Researcher: This site on a Natronoarchaeum DUF7344 domain-containing protein mixes greasy aromatic side chains with arginines and acids. How does a helical minibinder cover the former while accommodating the charges?

The target is: MSEEYGSRGEQGDAERDDGPIEFDRLFSCLSTARRRYALYCIVETPATALSTTELVNELAALERRVSDEIPPRDEIELSLRHTHLPKLSSAGVIDYDPERSVVSYCGGRRADRWLARTMDAELDRPMD

The starting binder is: MSKKKRKRRRKLKELQILLLLALLYLEDRIEEAKRSGADPEIIRALIKAYRIVYEAYMIVISQ

Backbone model:
């Protein structure tokens, strides 16, 4: 008799993380730099939930490294709460709980491959 | 001068990322087409598109 580790769907819709993921929606979601940067910050955090306050801190630091323009921190936070985190959640790559102000990554192996490759390329990791 | 170089580099980086996203999308579509048993002509067309985008990507990253 199996335990509970089998509650994730295995076949059919792929992993839960990719099962509700609509890849056209994911592709469109990733066309926005701030949404990519937010995902990078979430993915680099261990699988525990990340507070939106900490995400804003990490995202602001990342944008300072990669951009000539540094938007106000409040703008980053508002855009994350009202636009970017909901879109990422709708695409199925994160779990966003606005009441608790936490996010966690729930993308599957396909999203992992996309993010690893784009993150390496975009953050000026040694791509040589 | 320095600011102009940064803006051009930023534009090239954005193009690089968009091309990479397209490559990853095509890679996913090829895998799905193979798994679903799509017409081999469709799979061949997807692979051809991938190679064309890959050549553009290689040009951009060499700048």
């Amino acid at each position: 008799m199996s335990e509970e580790y089998g509650s994730r769907g295995e076949q059919g819709d792929a992993e839960r993380d990719d099962g509700p993921i609509e890849f056209d929606r994911l592709f469109s979601c990733l066309s926005t730099a701030r949404r990519r940067y937010a995902l990078y910050c979430i993915v680099e955090t261990p699988a525990t939930a990340l507070s939106t306050t900490e995400l804003v801190n990490e995202l602001a630091a990342l944008e300072r490294r990669v951009s000539d323009e540094i938007p106000p921190r409040d703008e980053i936070e508002l855009s994350l709460r009202h636009t970017h985190l909901p879109k990422l959640s709708s695409a199925g790559v994160i779990d966003y709980d606005p009441e608790r102000s936490v996010v966690s990554y729930c993308g599957g192996r396909r999203a992992d491959r996309w993010l690893a490759r784009t993150m390496d390329a975009e953050l000026d990791r040694p791509m040589d | 001068m320095s600011k102009k170089k940064r803006k051009r580099r930023r534009k090239l980086k954005e193009l690089q990322i968009l091309l990479l996203l397209a490559l990853l999308y095509l890679e996913d579509r090829i895998e799905e087409a193979k798994r679903s048993g799509a017409d081999p002509e469709i799979i061949r067309a997807l692979i051809k598109a991938y190679r064309i985008v890959y050549e553009a990507y290689m040009i951009v990253i060499s700048q």

Modeller: All structures and binding effects here come from computational prediction, not laboratory tests. Mutated residues are always the binder's, and their contact partners the target's.

Researcher: Arg10 grazes target Asp68, and Leu21 rests against Phe27, Leu30 and Thr118. Should I worry that Arg10Tyr+Leu21Ile might wreck binding?

Modeller: No, predicted binding improves greatly, making this the parent sequence, the base for further mutations. Ile21 keeps the same partners, and Tyr10 brushes Ala33, Tyr37 and Val66. Binder Tyr25 gains Phe23, and binder Asp28 takes over Glu31's salt bridge to Arg113. The helix may sit better, through either mutation or both.

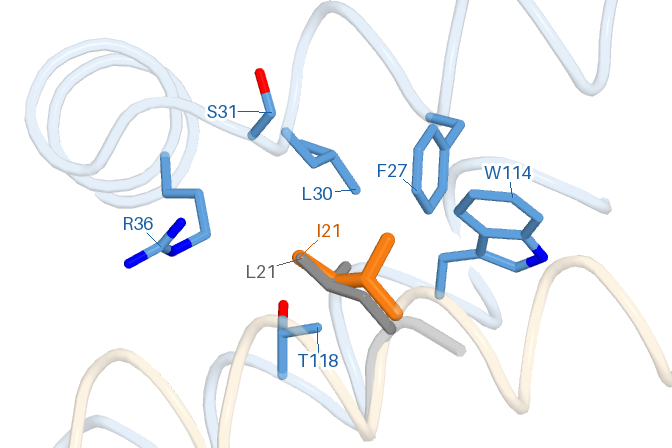
Leu21Ile, old side chain gray and new orange, with target Phe27, Leu30 and Thr118 in blue. The close-ups each come from a single predicted structure, whose polar contacts are dashed; a bond that most other predictions lack is treated as absent in the text.

Researcher: Lys13 hydrogen-bonds to target Ala121's backbone, and Leu18 touches Ser31. Does Lys13Phe+Leu18Gln leave binding intact?

Modeller: No, predicted binding is badly impaired. Phe13 meets Glu122 and Arg125, and Gln18 bonds to Ser31's backbone, but binder Tyr25 and Asp28 lose Phe23. The new contacts apparently cannot repay the losses.

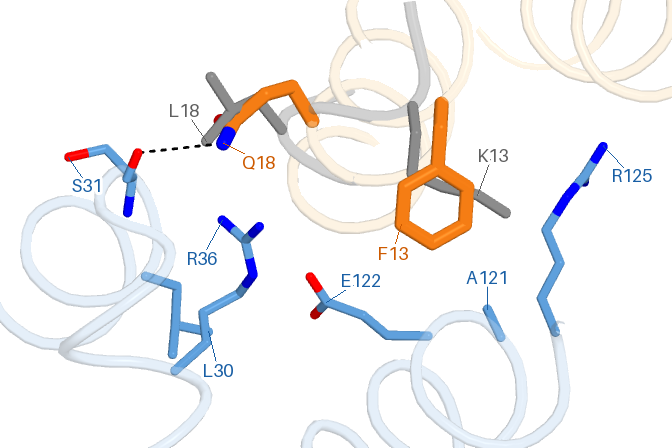
Lys13Phe+Leu18Gln with target Ser31, Ala121, Glu122 and Arg125.

Researcher: Arg6 pairs with target Asp68 and Glu27 with Arg113. Lys13 bonds to Ala121, and Tyr25 to Asp24 amid aromatic rings. Does Arg6Asn+Lys13Tyr+Tyr25His+Glu27Trp weaken binding?

Modeller: Yes, severely in the prediction, with no reliable placement of the binder. Removing several polar links together may be responsible.

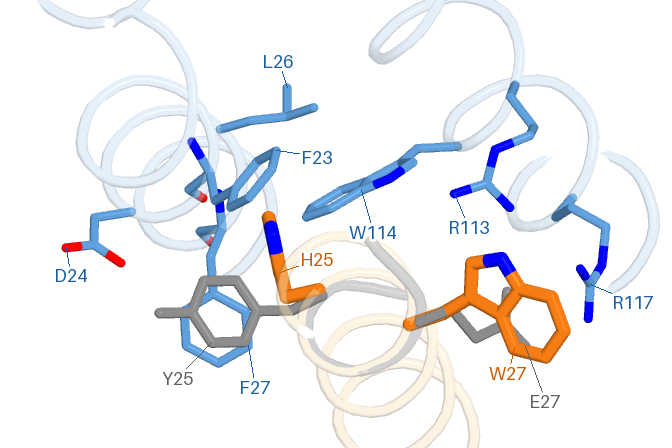
Tyr25His+Glu27Trp overlaid on the parent pose, with target Asp24, Phe27 and Arg113.

Researcher: Can you tell me whether Arg6Ile+Glu27Lys, at those same salt bridges to target Asp68 and Arg113, damages the interface?

Modeller: Yes, binding is expected to suffer. Ile6 finds no lasting partner, and Lys27 puts positive charge beside Arg113, probably turning attraction into repulsion.

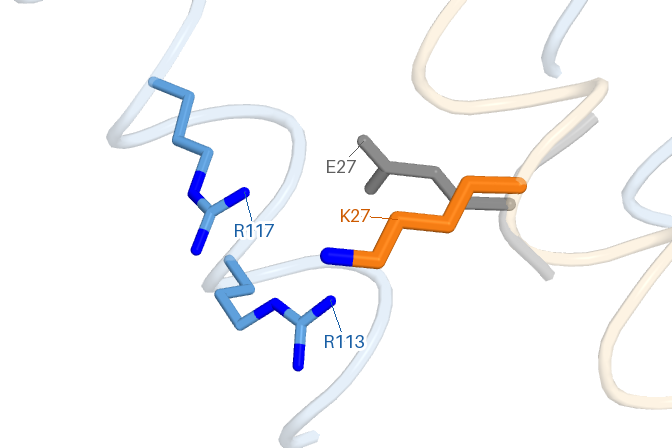
Glu27Lys with target Arg113 and Arg117.

Researcher: Ile43 and Glu55, on the binder's second helix, have no regular target partners. Is binding better or worse after Ile43Val+Glu55Ala?

Modeller: Neither, it is predicted to be similar. The replacements also stay out of the interface, which probably explains it. The parent sequence stays.

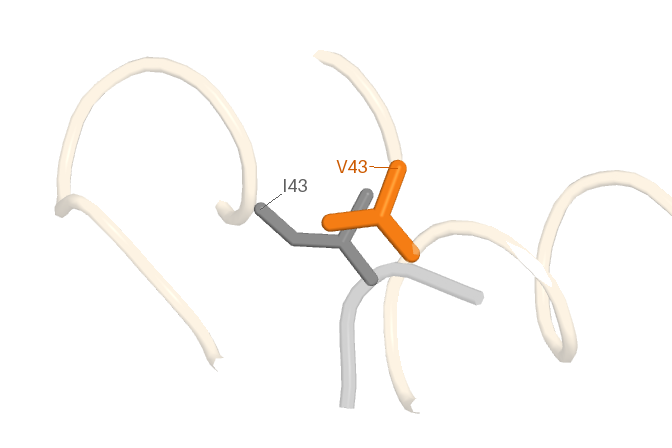
Ile43Val, with no target residue near enough to draw.

Researcher: Leu20 touches target Arg117 and Thr118, Ile21 and Tyr25 share Phe27, and Asp28 bridges Arg110 and Arg113. Should I fear for binding with Leu20Tyr+Ile21Ala+Tyr25Phe+Asp28Ser?

Modeller: Yes, it is predicted to worsen greatly, and no dependable arrangement emerges. Alanine offers less packing, phenylalanine lacks the hydroxyl for target Asp24, and serine lacks charge, so several losses may combine.

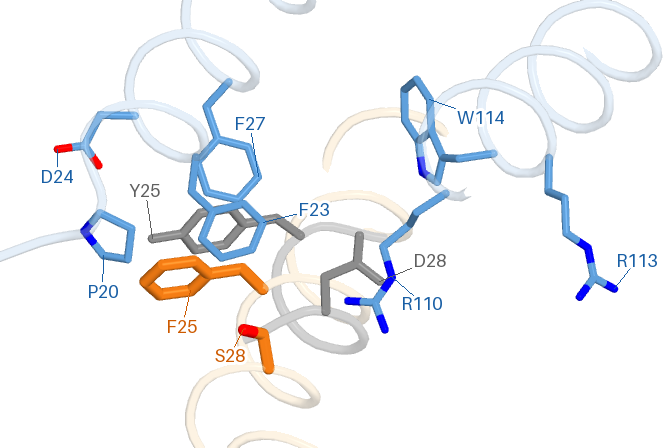
Tyr25Phe+Asp28Ser with target Asp24, Arg110, Arg113 and Trp114.

Researcher: Lys13 bonds to target Ala121, and Asp28 to Trp114 as well as those arginines. Does binding survive Lys13Ser+Asp28Glu intact?

Modeller: No, modelled binding falls sharply, and the binder's position becomes uncertain. Glutamate keeps the charge but may be too long, or serine too short to reach Ala121.

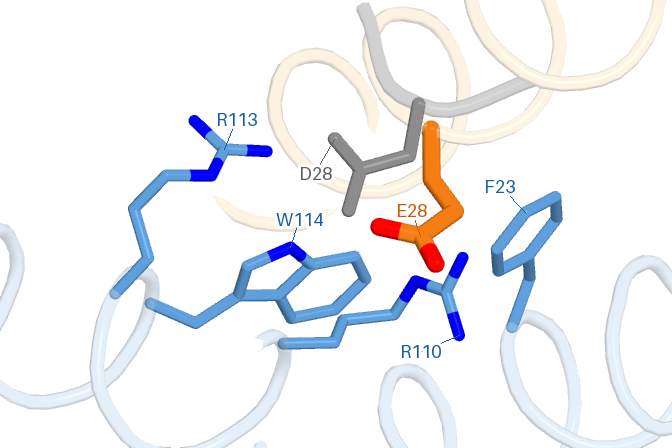
Asp28Glu overlaid on the parent pose, with target Arg110, Arg113 and Trp114.

Researcher: Gln16 skims target Ala121, while Lys11, Glu31 and Ser62 hold nothing consistently. Does Lys11Glu+Gln16Glu+Glu31Ala+Ser62Ala weaken binding?

Modeller: No, it strengthens predicted binding, and this mutant becomes the parent sequence. Glu16 still only skims Ala121 and the others remain unengaged, so the contacts don't explain the gain.

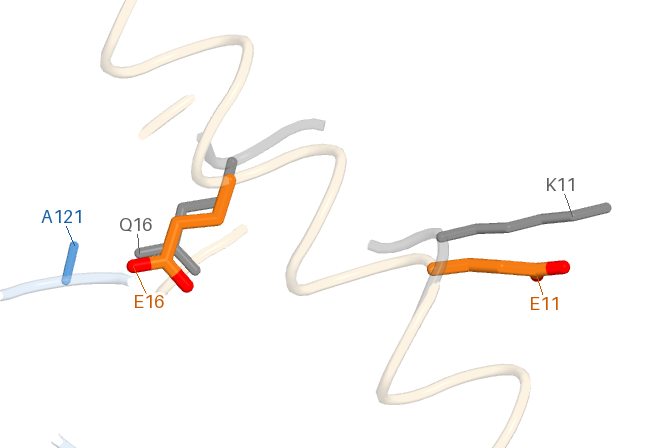
Lys11Glu+Gln16Glu with target Ala121.

Researcher: Glu14 pairs with target Arg36 but lies near Glu122, while Leu15 has no stable partner. Would Glu14Leu+Leu15Ala damage the interface?

Modeller: Yes, binding is expected to suffer greatly. Leu14 hardly reaches Arg36, and binder Arg29 loses its bridge to Asp24. Glu14's salt bridge seems worth having despite the neighbouring acid.

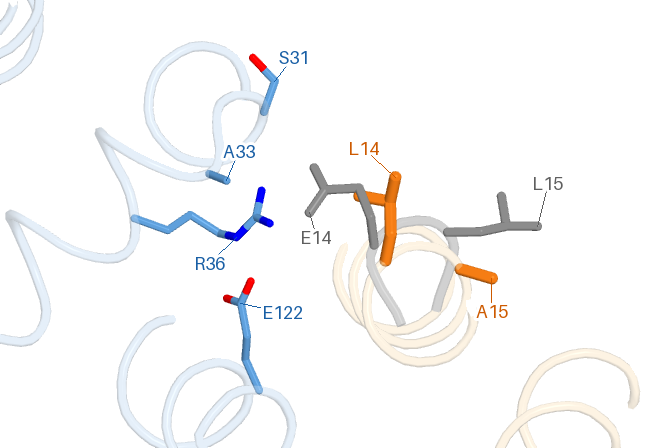
Glu14Leu+Leu15Ala with target Arg36 and Glu122.

Researcher: Lys13 holds target Ala121, Glu14 holds Arg36, Leu20 lies against Arg117 and Thr118, and Arg29 meets Phe23 and Asp24. Is Lys13Leu+Glu14Ile+Leu20Trp+Arg29Tyr better or worse?

Modeller: Much worse, by prediction, with no trustworthy complex. Lost polar links or tryptophan's bulk could be the cause.

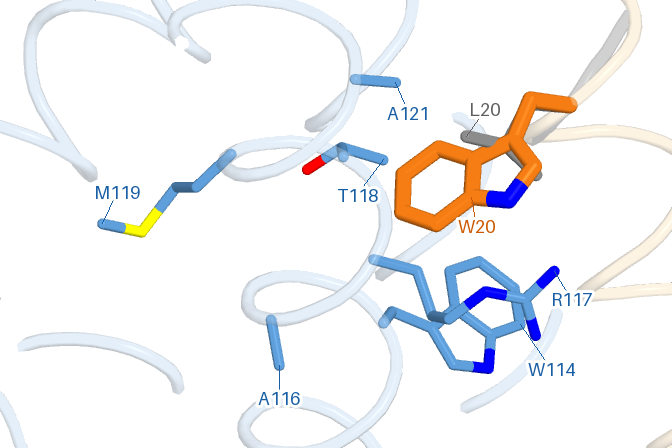
Leu20Trp overlaid on the parent pose, with target Arg117 and Thr118.

Researcher: Leu18 touches target Ser31, Leu24 covers Trp114 and Arg117, Asp28 bridges Arg110 and Arg113, and Glu32 meets Pro20 and Phe23. Should Leu18Phe+Leu24Trp+Asp28Leu+Glu32Arg worry me?

Modeller: Yes, predicted binding is far worse, and the binder docks differently. Trp24 lies among Leu26, Leu30 and Val93, Leu28 meets Ala111, Arg32 pairs with Glu22, and Phe18 disengages. Added bulk and lost salt bridges probably disfavor the original fit.

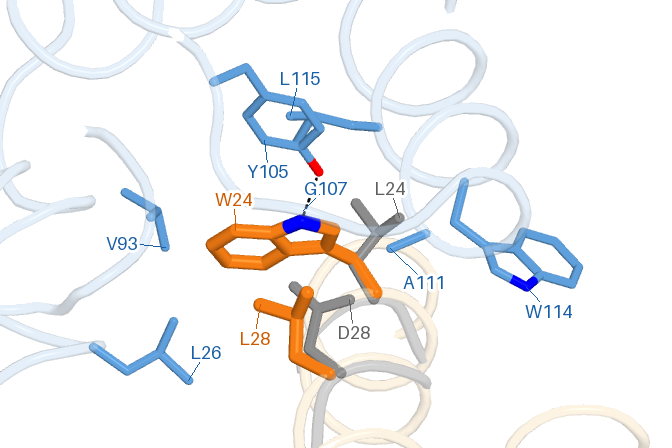
Leu24Trp+Asp28Leu, the parent overlaid on the mutant pose, with target Leu26, Val93, Tyr105 and Ala111.

Researcher: Glu14 bridges to target Arg36, and Lys48 has no persistent contact. Does Glu14Leu+Lys48Asn preserve binding?

Modeller: No, computed binding is heavily impaired, with no convincing placement. The lost bridge is again the likeliest cause, though Glu14Leu is not isolated.

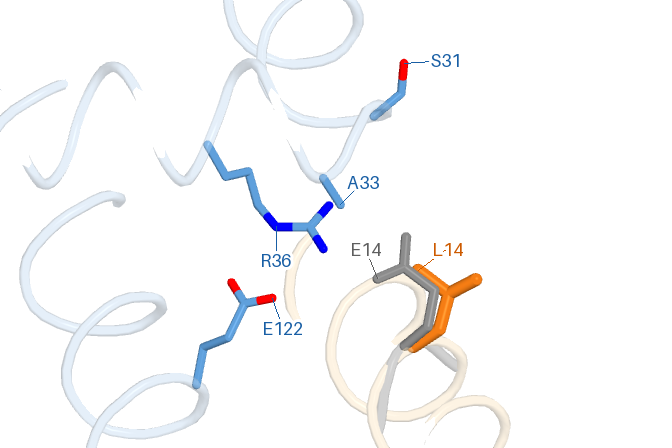
Glu14Leu overlaid on the parent pose, with target Arg36 and Glu122.

Researcher: Tyr10 brushes the target around Tyr37, Glu16 skims Ala121, Ile21 sits against Phe27, Leu30 and Thr118, and Leu24 covers Trp114 and Arg117. Does Tyr10Arg+Glu16Arg+Ile21Leu+Leu24Gln weaken binding?

Modeller: Yes, the predicted loss is large. Leu21 and Gln24 keep those partners, Arg10 has none, and Arg16 replaces binder Lys13 at Ala121's backbone. Undoing the earlier mutations at 10 and 21 may hurt, as may polar glutamine against Trp114.

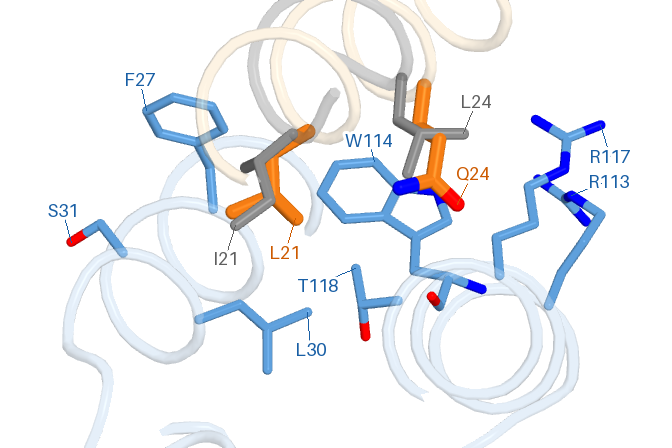
Ile21Leu+Leu24Gln with target Phe27, Leu30, Trp114 and Arg117.

Researcher: Ile17 lies against target Arg36, Ala121 and Glu122, while Glu14 holds Arg36, Ile21 meets Phe27, and Glu32 meets Phe23. Can you say whether Glu14Phe+Ile17Thr+Ile21Thr+Glu32Asp harms the interface?

Modeller: Yes, modelled binding suffers badly, leaving the geometry unresolved. The threonines probably thin the hydrophobic face while phenylalanine removes a salt bridge.

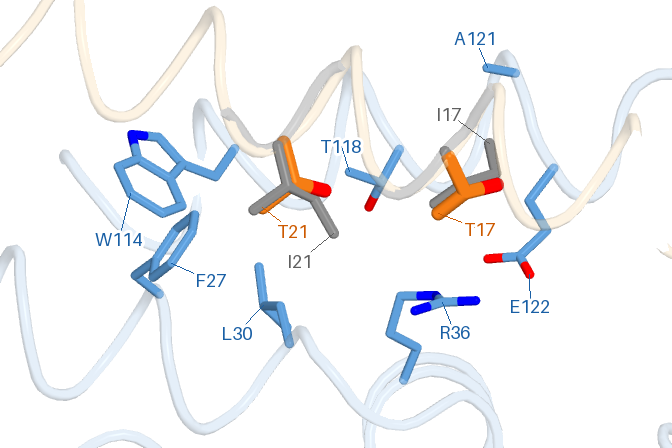
Ile17Thr+Ile21Thr overlaid on the parent pose, with target Phe27, Leu30, Arg36 and Ala121.

Researcher: Arg6 and Arg29 pair with target Asp68 and Asp24, respectively. Would Arg6Glu+Arg29Ala bind better or worse?

Modeller: Far worse, the prediction says. Glu6 faces Asp68 with a like charge, and Ala29 merely grazes Phe23. The helix plausibly loses a tether toward each end.

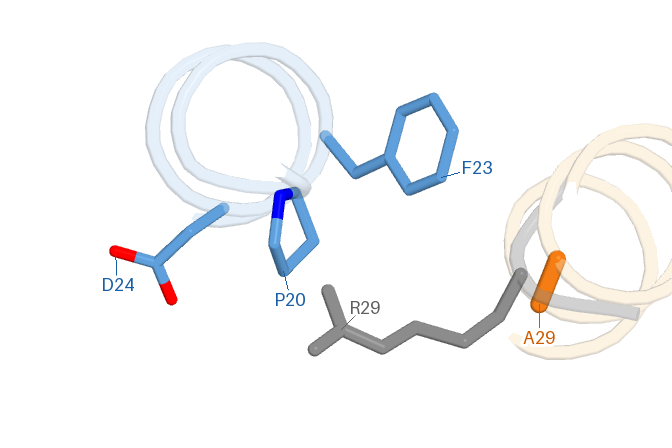
Arg29Ala with target Pro20, Phe23 and Asp24.

Researcher: With Lys13 bonded to target Ala121 and Leu24 over Trp114 and Arg117, should I be concerned about Lys13Tyr+Leu24Ala?

Modeller: Yes, binding is predicted to drop steeply, without a credible docking. Alanine may leave Trp114 uncovered, though losing Lys13 could matter too.

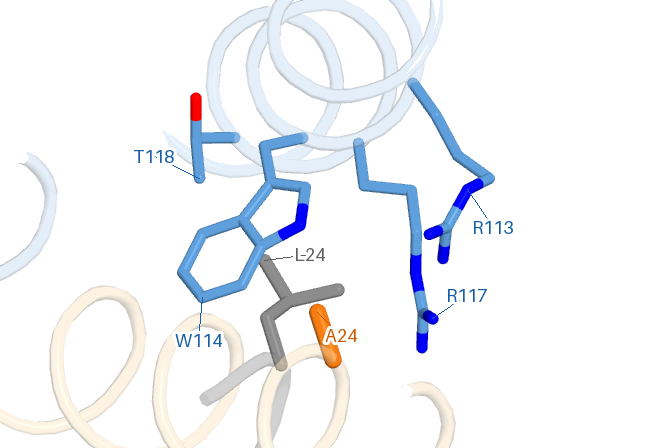
Leu24Ala with target Trp114 and Arg117.

Researcher: Glu14 and Glu27 pair with target Arg36 and Arg113, Glu16 skims Ala121, and Leu20 touches Arg117 and Thr118. Does Glu14Ile+Glu16Ile+Leu20Trp+Glu27Tyr leave binding intact?

Modeller: No, predicted binding is much poorer, and the contacts cannot be assigned reliably. Extra hydrophobic bulk seems a poor substitute for acids facing arginines.

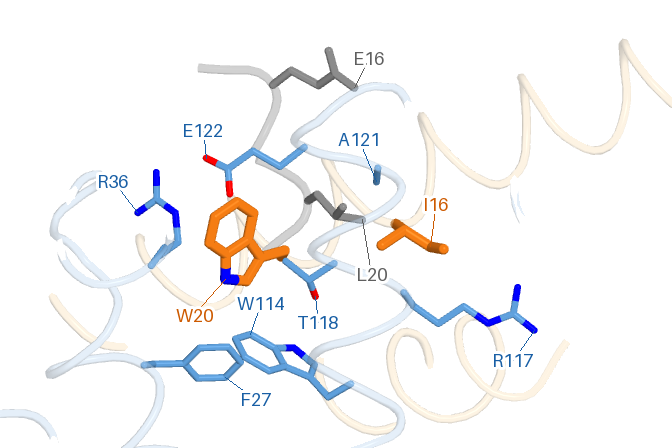
Glu16Ile+Leu20Trp with target Arg117, Thr118 and Ala121.

Researcher: Ala22 grazes target Phe27, Tyr25 and Arg29 both engage Phe23 and Asp24, and Glu32 touches Pro20 and Phe23. Does Ala22Ser+Tyr25Met+Arg29Phe+Glu32Gly weaken binding?

Modeller: Yes, it is predicted to. Ser22 still grazes Phe27, and Met25 and Phe29 retain aromatic partners, but Gly32 disengages. Both polar links to Asp24 disappear, which likely contributes.

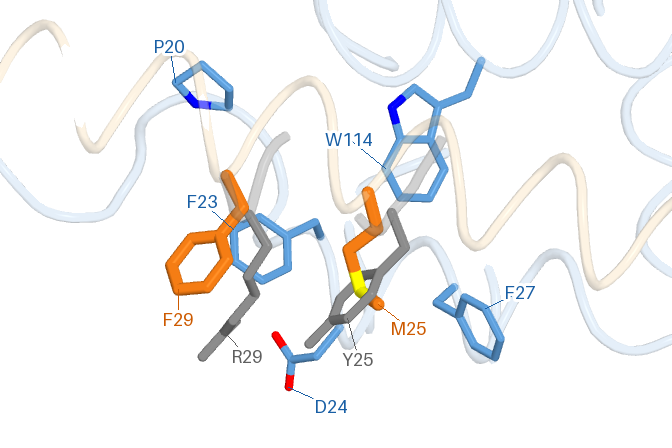
Tyr25Met+Arg29Phe with target Phe23, Asp24, Phe27 and Trp114.

Researcher: Glu16 skims target Ala121, Leu24 covers Trp114, Asp28 bridges Arg110 and Arg113, and Glu32 meets Phe23. Can you tell whether Glu16Asp+Leu24Phe+Asp28Lys+Glu32Ser damages the interface?

Modeller: Yes, binding is expected to suffer severely, and no clear binding mode appears. Lysine between target arginines would plausibly be repelled, although the other mutations may contribute.

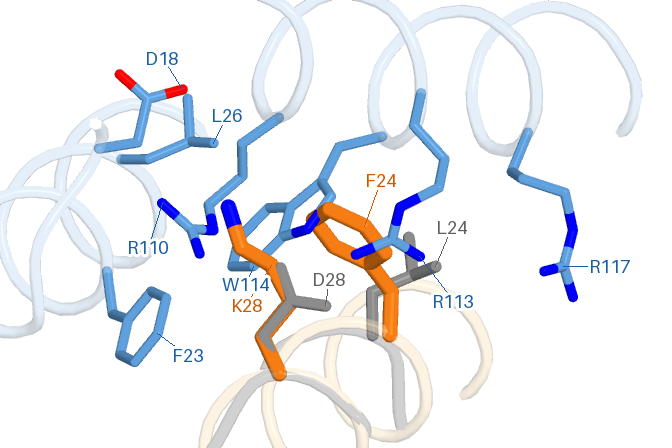
Leu24Phe+Asp28Lys overlaid on the parent pose, with target Arg110, Arg113 and Trp114.

Researcher: Which design comes out best overall?

Modeller: The one combining Arg10Tyr+Leu21Ile with Lys11Glu+Gln16Glu+Glu31Ala+Ser62Ala. It is predicted to bind far better than the start, through a confidently modelled interface.

Its sequence is: MSKKKRKRRYELKELEILLLIALLYLEDRIAEAKRSGADPEIIRALIKAYRIVYEAYMIVIAQ

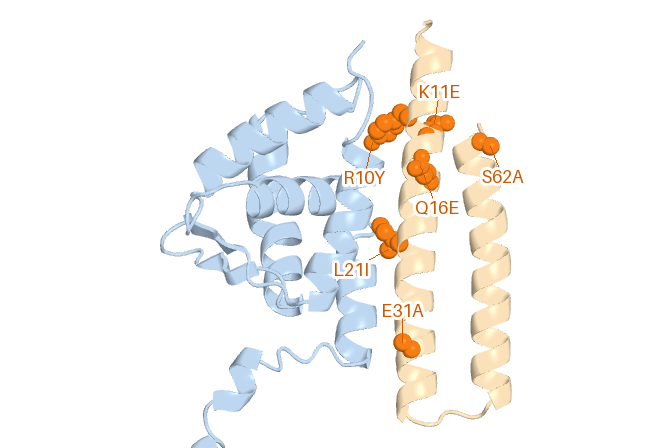
The final complex, target pale blue and binder pale orange, with side chains that differ from the start as orange spheres.

Researcher: So what does this target want from a binder?

Modeller: The predictions favor one helix with a stripe of medium-sized hydrophobic side chains. Binder Ile17, Leu20, Ile21 and Leu24 cover the target around Phe27, Leu30, Trp114 and Thr118, while binder Tyr25 adds a ring and a hydrogen bond to Asp24.

Around that stripe, they favor complementary charges: binder Glu14 facing Arg36, Glu27 facing Arg113, Asp28 facing Arg110 and Arg113, Arg6 facing Asp68, and Arg29 facing Asp24. Binder Lys13 supplies a hydrogen bond to Ala121's backbone.

Because the mutations come in groups, these individual roles are inferences. Still, the predictions argue against shrinking the stripe, making it polar, crowding positions 20 and 24 with aromatic rings, or removing or reversing the paired charges.